The starting design was a 65-residue minibinder set against a phosphoesterase from Campylobacterota. Every structure and binding effect described here was computed, and nothing was measured.

Target sequence: MKIGIMSDTHRKTGRAKKVIDLLLKEGVEFILHAGDIVEEEVLEYLEKVHVRYVAVLGNNDFHLYKVVDKYNLTTEPHYFKLAGKTWKLMHYPKYMFPLDTDIIVYGHTHDVDITFNGKNLILNPGEVCARDHGFSTCMTLDITDEKYIVTLFYRKVKTKEWKTKVKEFTLPKA

Starting binder: MTAKSLGFKSEEALKFWLRQYLESSPEEQRSIIEYLFARAAQNPNGSDDPEETLRFIDAKLAELQ

A model of the two together, with the target as the first chain:
Amino acid sequence: MKIGIMSDTHRKTGRAKKVIDLLLKEGVEFILHAGDIVEEEVLEYLEKVHVRYVAVLGNNDFHLYKVVDKYNLTTEPHYFKLAGKTWKLMHYPKYMFPLDTDIIVYGHTHDVDITFNGKNLILNPGEVCARDHGFSTCMTLDITDEKYIVTLFYRKVKTKEWKTKVKEFTLPKA
Amino acid sequence: MTAKSLGFKSEEALKFWLRQYLESSPEEQRSIIEYLFARAAQNPNGSDDPEETLRFIDAKLAELQ
């Protein structure tokens, strides 16, 4: 199963749509948004393209609390099961501890993080908005019986080319 | 060793996690240390010596107190 992961869209709705379009082209079956969505237009686009998704509210999403019932949008931390794994999705990194799920996804810092401790996979997709680094970023995660395959996608603002970096981790035997 | 040895962009980024550690329960503290060691081990410029990494973390924790 391939999962798309994005975060920290802020007011860059055009960049958010480019990321969602890229993730769909890559064949993701589910999209996670780790918060700081800011513009409801991003949620409207997720609905329009009919991709399965879940999003958590970030520290700049107070105004979206009124529409949580309209979208697959919830408060942090959000626990769920997907692709035979347990997941925790949050915006603020403080909720990642304790490391109590197979996969942990957080946002807020705008910094890419791909960390595997042999048991837990910890991911931050960086920033859609390119505010801090000048690159719009997102990830895919491929889950097989034997591996996690994380692909970081990054695009310098004002360019069209997406570049990639890939990290693979061998899963512990069941 | 520096914050970059653990894969953080700055001392402030590392100190965020260390402040979280100081405010955490013993179980959460073990999880934070485990995470920091995993970051160090994955960093090509990081230390392969867990004792060096622990001494660095302890020194940084002392700076925050």

The binder presented two helices to the target. From helix 1, F16 rested on target P93, and W17 lay against target P93, M96, F97 and Y106. From helix 2, E28, S31, I32 and Y35 gathered around target F97, a loop residue. Farther along, binder Y35, R39 and Q42 made polar contacts with the target strand running from D113 to F116, and A38 met target N117. Binder K9, in a loop, reached target D111 and H133.

Each mutant was made from the best design up to that point, called the parent sequence, and was compared with it.

## Mutant 1: F16Y + E34D

Binder F16 sat against target P93, while E34 only grazed target L99 and N117. The pair was predicted to be neutral, and the parent sequence was kept. Y16 held the proline contact, as a similar aromatic ring might, and the shorter D34 had no lasting contact. The glutamate's faint contacts had probably contributed little.

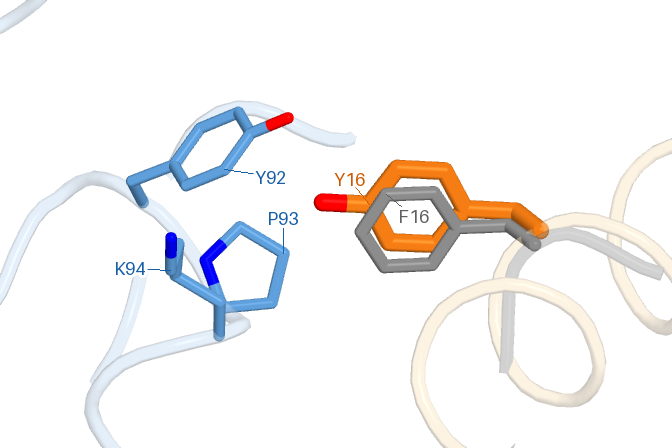
F16Y beside target Y92, P93 and K94, with the old side chain in gray, the new one in orange and target residues in blue. Here and below, any dashes link polar atoms that lie close in one sampled model; some don't hold up in repeat predictions, and the text doesn't count them.

## Mutant 2: Y35F + Q42I

Binder Y35 lay against target F97, T115 and I122 and hydrogen bonded to D113. Binder Q42 touched target T115 and bonded to the backbone of I114 and F116. By the model, this mutant was far less likely to bind, and it had no reliable placement. Neither new side chain can form hydrogen bonds, so lost polar anchoring was a plausible cause, though the two changes could not be separated.

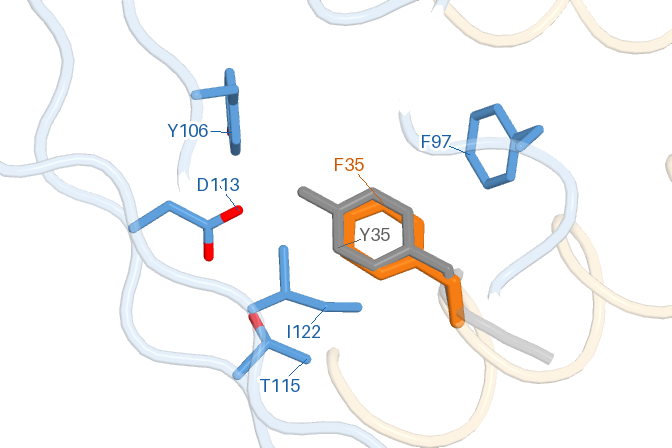
Y35F among target F97, Y106, D113, T115 and I122.

## Mutant 3: I32Q + Y35Q

Binder I32 and Y35 both touched target F97, and the tyrosine also bonded to D113. Replacing both was predicted to diminish binding sharply, leaving no trustworthy pose. Glutamine can hydrogen bond, but it has neither the reach nor the flat surface of tyrosine, so the pair may have covered this largely nonpolar patch poorly.

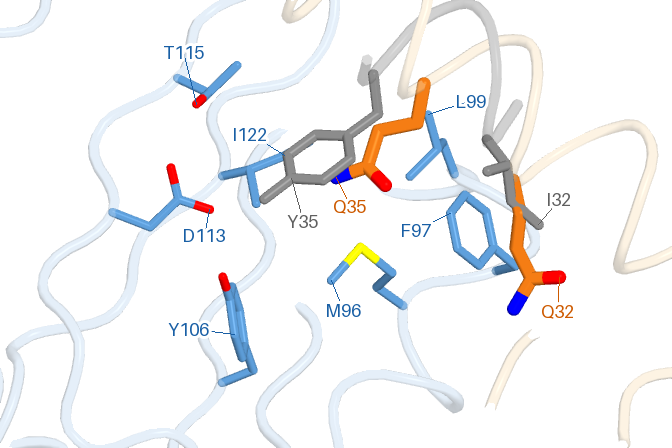
I32Q + Y35Q near target M96, F97, Y106, D113 and I122.

## Mutant 4: A38K

The methyl group of binder A38 rested against target N117. Lysine here was predicted to be deleterious, and the model could not settle on a bound arrangement. Since this was the only change, it suggested that a long, charged side chain fitted poorly where helix 2 passed the target.

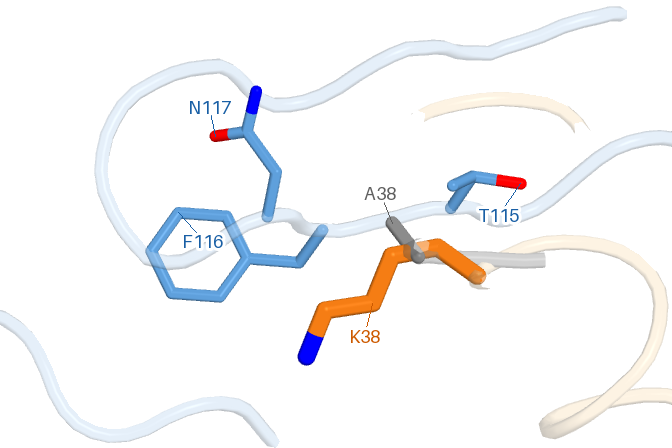
A38K next to target T115, F116 and N117.

## Mutant 5: A38W + R39M

Next to the contact between binder A38 and target N117, binder R39 formed a salt bridge with target D113. This mutant was much less likely to bind, by the model, and its position was uncertain. Tryptophan may have crowded the alanine's site, as lysine may have done, while methionine had no charge to offer the aspartate. Either could have contributed.

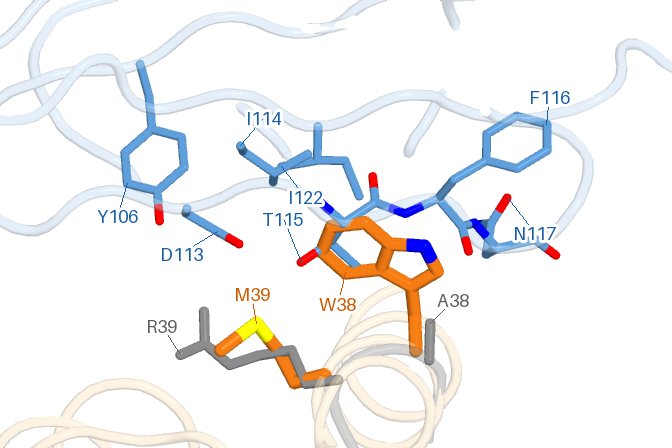
A38W + R39M laid onto the parent's pose, near target D113, T115, F116 and N117.

## Mutant 6: E28P + E34A

Binder E28 leaned on target F97 near the start of helix 2, and E34 lay at the fringe by target L99 and N117. Together the changes were predicted to diminish binding, and no dependable complex emerged. Proline could have altered the start of the helix or its contact with F97, but the alanine's share was unknown.

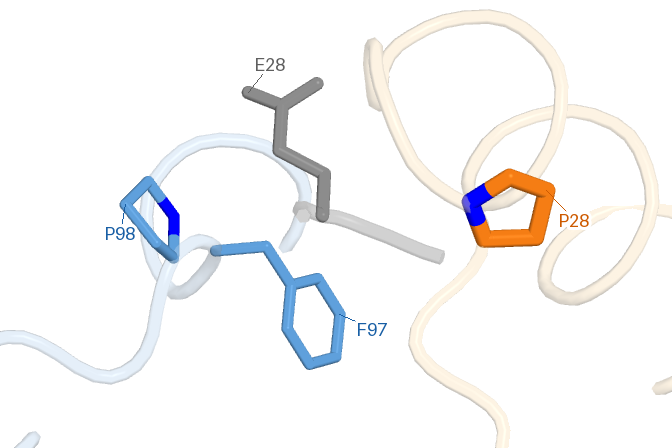
E28P laid onto the parent's pose, beside target F97 and P98.

## Mutant 7: E28D + Y35F

Both binder E28 and Y35 bordered target F97, with the tyrosine hydroxyl directed at target D113. The combination was predicted to be deleterious and could not be placed with confidence. Although chemically conservative, it shortened one side chain beside F97 and removed the hydroxyl from the other, and either loss might have mattered.

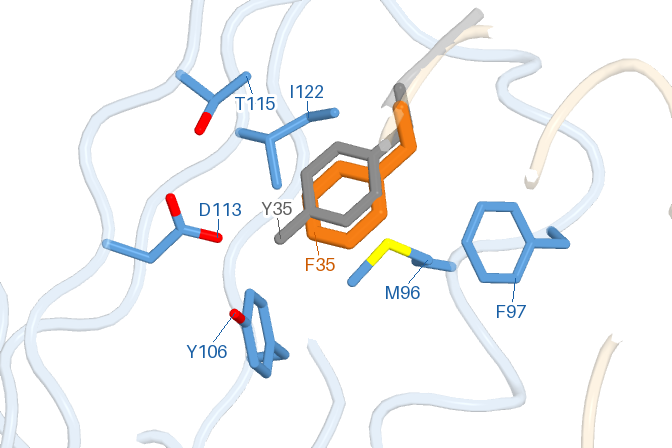
Y35F with target M96, F97, Y106, D113, T115 and I122.

## Mutant 8: Y35F + R39W

Binder Y35 and R39 shared a partner in target D113, through a hydrogen bond and a salt bridge respectively. The changes were predicted to be strongly deleterious, and the binding mode was unresolved. A likely reason was that the carboxylate lost both partners and was offered bulky, uncharged rings in exchange.

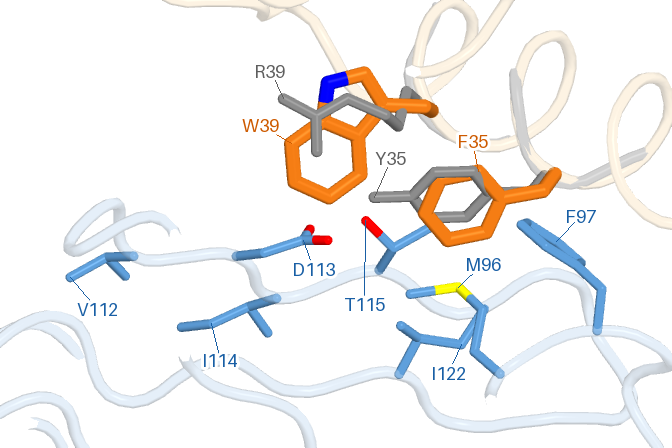
Y35F + R39W laid onto the parent's pose, around target F97, D113, T115 and I122.

## Mutant 9: E34V + Q42H

Binder E34 brushed target L99 and N117, whereas Q42 bonded to the backbone of target I114 and F116. By the model, the mutant was less likely to bind, and its contacts could not be read reliably. Valine is a poor helix former, and histidine's ring may not have reproduced the amide's bonding geometry. Neither explanation was tested alone.

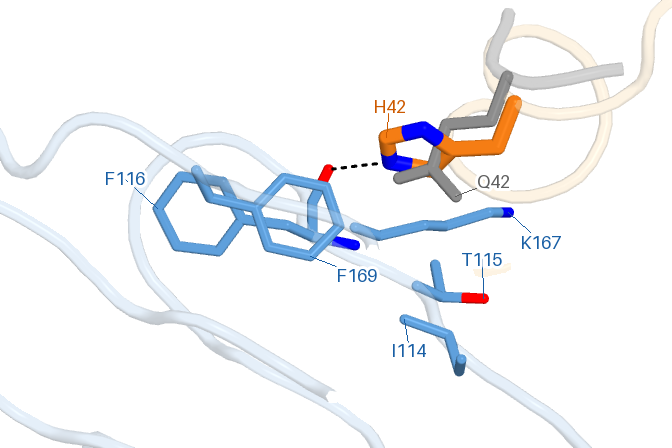
Q42H by target I114, T115, F116, K167 and F169.

## Mutant 10: I32Q + Q42N

Binder I32 lay on target F97, and Q42 touched target T115 while bonding to the strand backbone on either side of it. This pair was predicted to boost binding and became the parent sequence. Q32 still touched F97, and N42 kept the backbone bond to F116 but not the one to I114. Elsewhere, binder Q20 gained a hydrogen bond to the backbone of target K94, and binder S31 met target P98.

The shorter amide may have let the binder settle differently, although neither change could claim the gain alone. Because I32Q was tolerated here, Y35Q became the likelier cause of the loss in mutant 3.

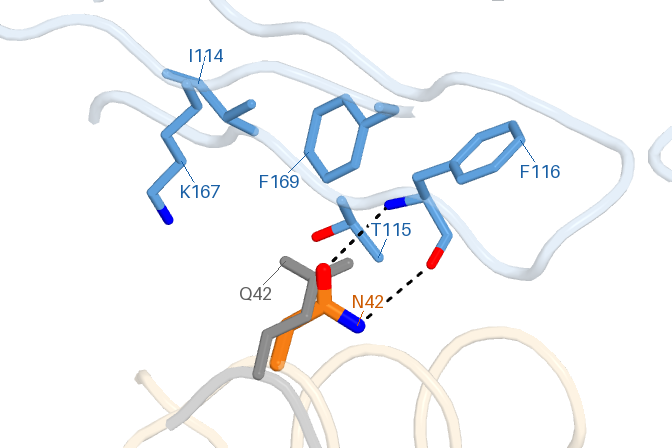
Q42N by target I114, T115, F116, K167 and F169.

## Mutant 11: Q20L

Binder Q20, in helix 1, touched target K94 and bonded to its backbone. Leucine was predicted to be beneficial and was carried forward. L20 gave up the hydrogen bond and nestled against both P93 and K94. A proline ring and the hydrocarbon stem of a lysine offer nonpolar surface, and covering it was probably worth more than the polar contact.

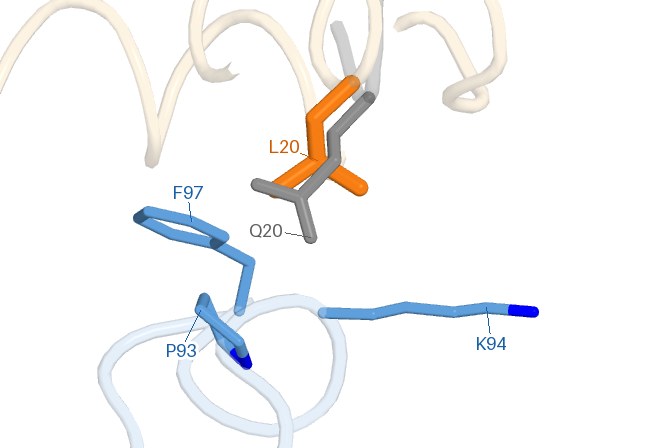
Q20L facing target P93, K94 and F97.

## Mutant 12: W17Y + Q32I

Binder W17 spanned target P93, M96, F97 and Y106, and Q32 touched target F97. With tyrosine at 17 and the original isoleucine back at 32, the mutant was more likely to bind, by the model, and it became the parent sequence.

Y17 kept P93, M96 and F97 but no longer reached Y106, and I32 stayed on F97. Binder L20 shifted from target P93 to F97, binder F16 gained target K94, and binder E27 reached target P98. Closer nonpolar contact around F97 could explain the result, but the credit belonged to the pair.

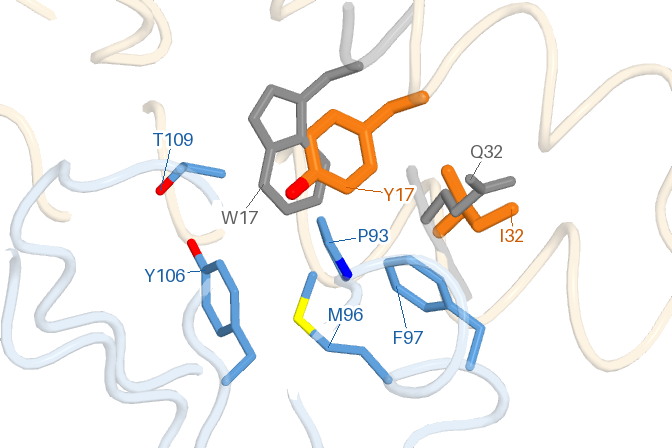
W17Y + Q32I near target P93, M96, F97, Y106 and T109.

## Mutant 13: F16Y

In this parent sequence, binder F16 touched target Y92, P93 and K94. Adding the hydroxyl was predicted to leave binding about the same, so the change was not kept. Y16 stayed on P93 and exchanged the other contacts for a hydrogen bond to the K94 backbone, apparently an even trade.

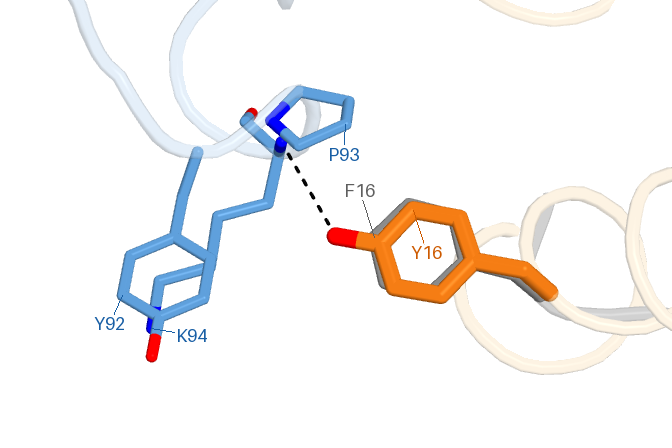
F16Y beside target Y92, P93 and K94.

## Mutant 14: F16Y + F37I

Binder F16 again started against target Y92, P93 and K94, while F37, in helix 2, had no persistent contact with the target. The combination was predicted to boost binding, and both changes were carried forward. Y16 behaved as before, and I37 also stayed clear of the target.

Since F16Y alone had been neutral on the same parent sequence, F37I appeared to make the difference, at least alongside Y16. The contacts did not explain why, though an effect on the binder's own fold was possible.

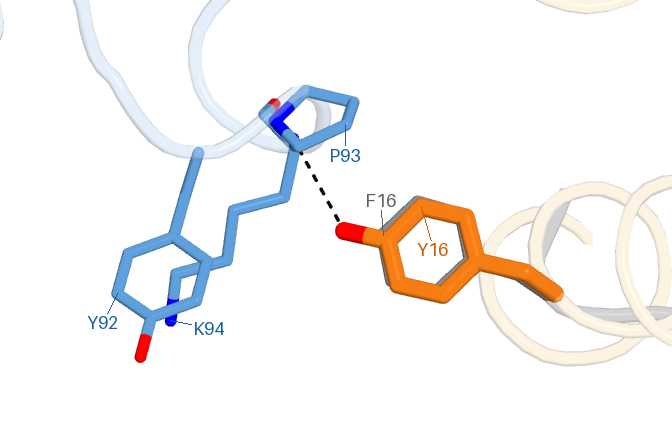
F16Y in the double mutant, with target Y92, P93 and K94.

## Mutant 15: K9N

Binder K9 reached from its loop to form a salt bridge with target D111. Asparagine was predicted to be neutral, and the lysine stayed. N9 hydrogen bonded to the same aspartate, suggesting that an uncharged polar partner was enough here.

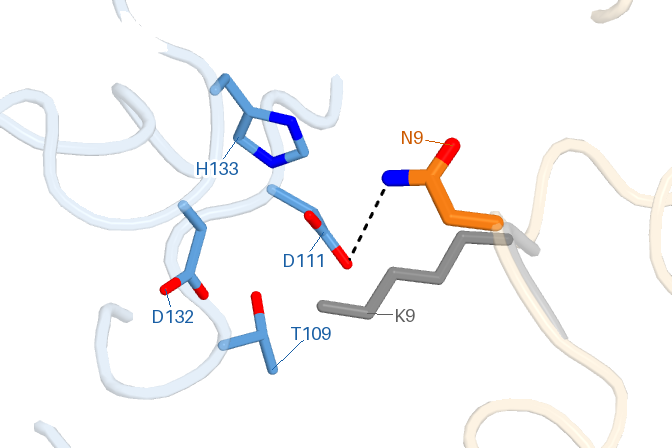
K9N near target T109, D111, D132 and H133.

## Mutant 16: R39Q

Binder R39 still formed its salt bridge with target D113. Glutamine was predicted to diminish binding and was not retained. Q39 made only glancing contact with D113 and T115, probably because it lacked arginine's length and charge. This single change supported the idea that losing R39 had contributed to the results for mutants 5 and 8.

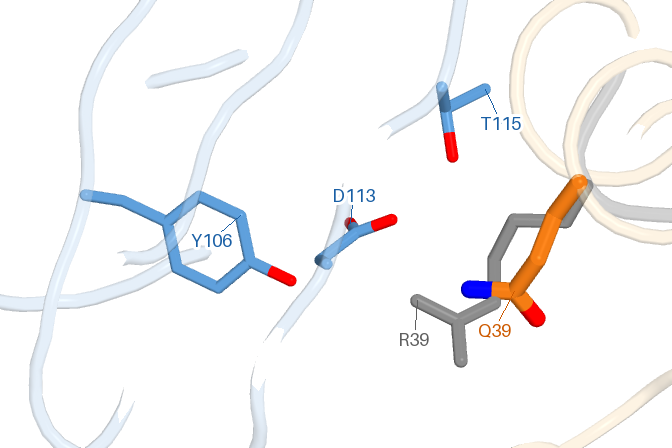
R39Q by target Y106, D113 and T115.

## Mutant 17: R39Y + N42F

Binder R39 paired with target D113, and N42 touched target T115 and bonded to the F116 backbone. The mutant was far less likely to bind, by the model, so the parent sequence stood. Y39 merely lay against D113, while F42 met target F116 and F169. The new ring contacts apparently could not make up for losing both the salt bridge and the backbone bond.

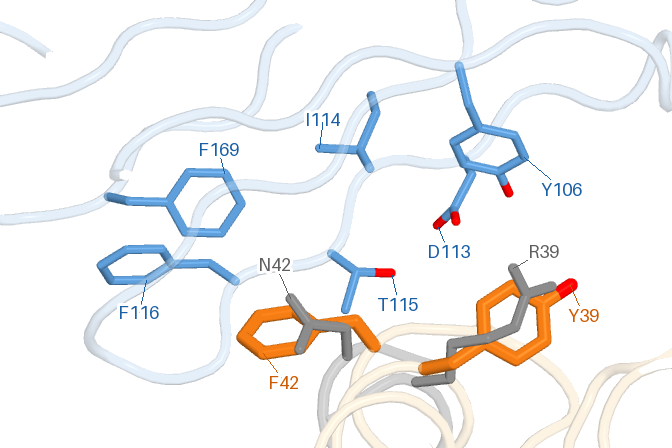
R39Y + N42F near target D113, T115, F116 and F169.

## The final design

The best design overall was mutant 14, which differed from the start by F16Y + W17Y + Q20L + F37I + Q42N. By the model, it was far more likely to bind than the starting design, and its interface was predicted with confidence.

Final binder: MTAKSLGFKSEEALKYYLRLYLESSPEEQRSIIEYLIARAANNPNGSDDPEETLRFIDAKLAELQ

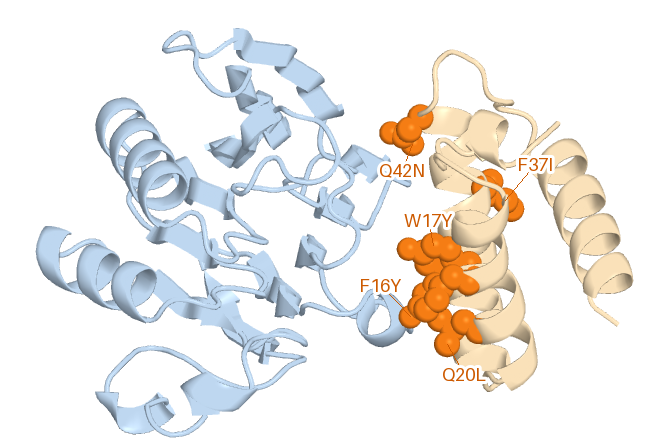
The whole final complex, with the target in pale blue, the binder in pale orange and side chains that differ from the start as orange spheres.

## What this target wanted from a binder

The predictions favored nonpolar cover over target P93, K94, M96 and F97, supplied by aromatic rings at binder 16 and 17, leucine at 20 and isoleucine at 32, although glutamine was tolerated there. Binder E27, E28 and S31 lined the target loop from F97 to L99, with S31 bonding to the L99 backbone.

Along the target strand, they favored specific polar partners. Binder Y35 joined the two regions, lying against the nonpolar patch while bonding to target Y106 and D113. Every mutant lacking it fared worse, though it was never changed alone. Position 39 did best with arginine for target D113, position 42 with an amide for the F116 backbone, and position 38 with a small alanine against target N117.

There was more freedom at binder 9, where lysine or asparagine served target D111, and at 16, where phenylalanine or tyrosine fitted. Isoleucine was favored at 37, alongside Y16, without touching the target. The predictions argued against large side chains at 38, against removing the polar partners of D113, and, on the evidence of paired changes only, against rings or hydrophobic residues at 42 and proline or aspartate at 28.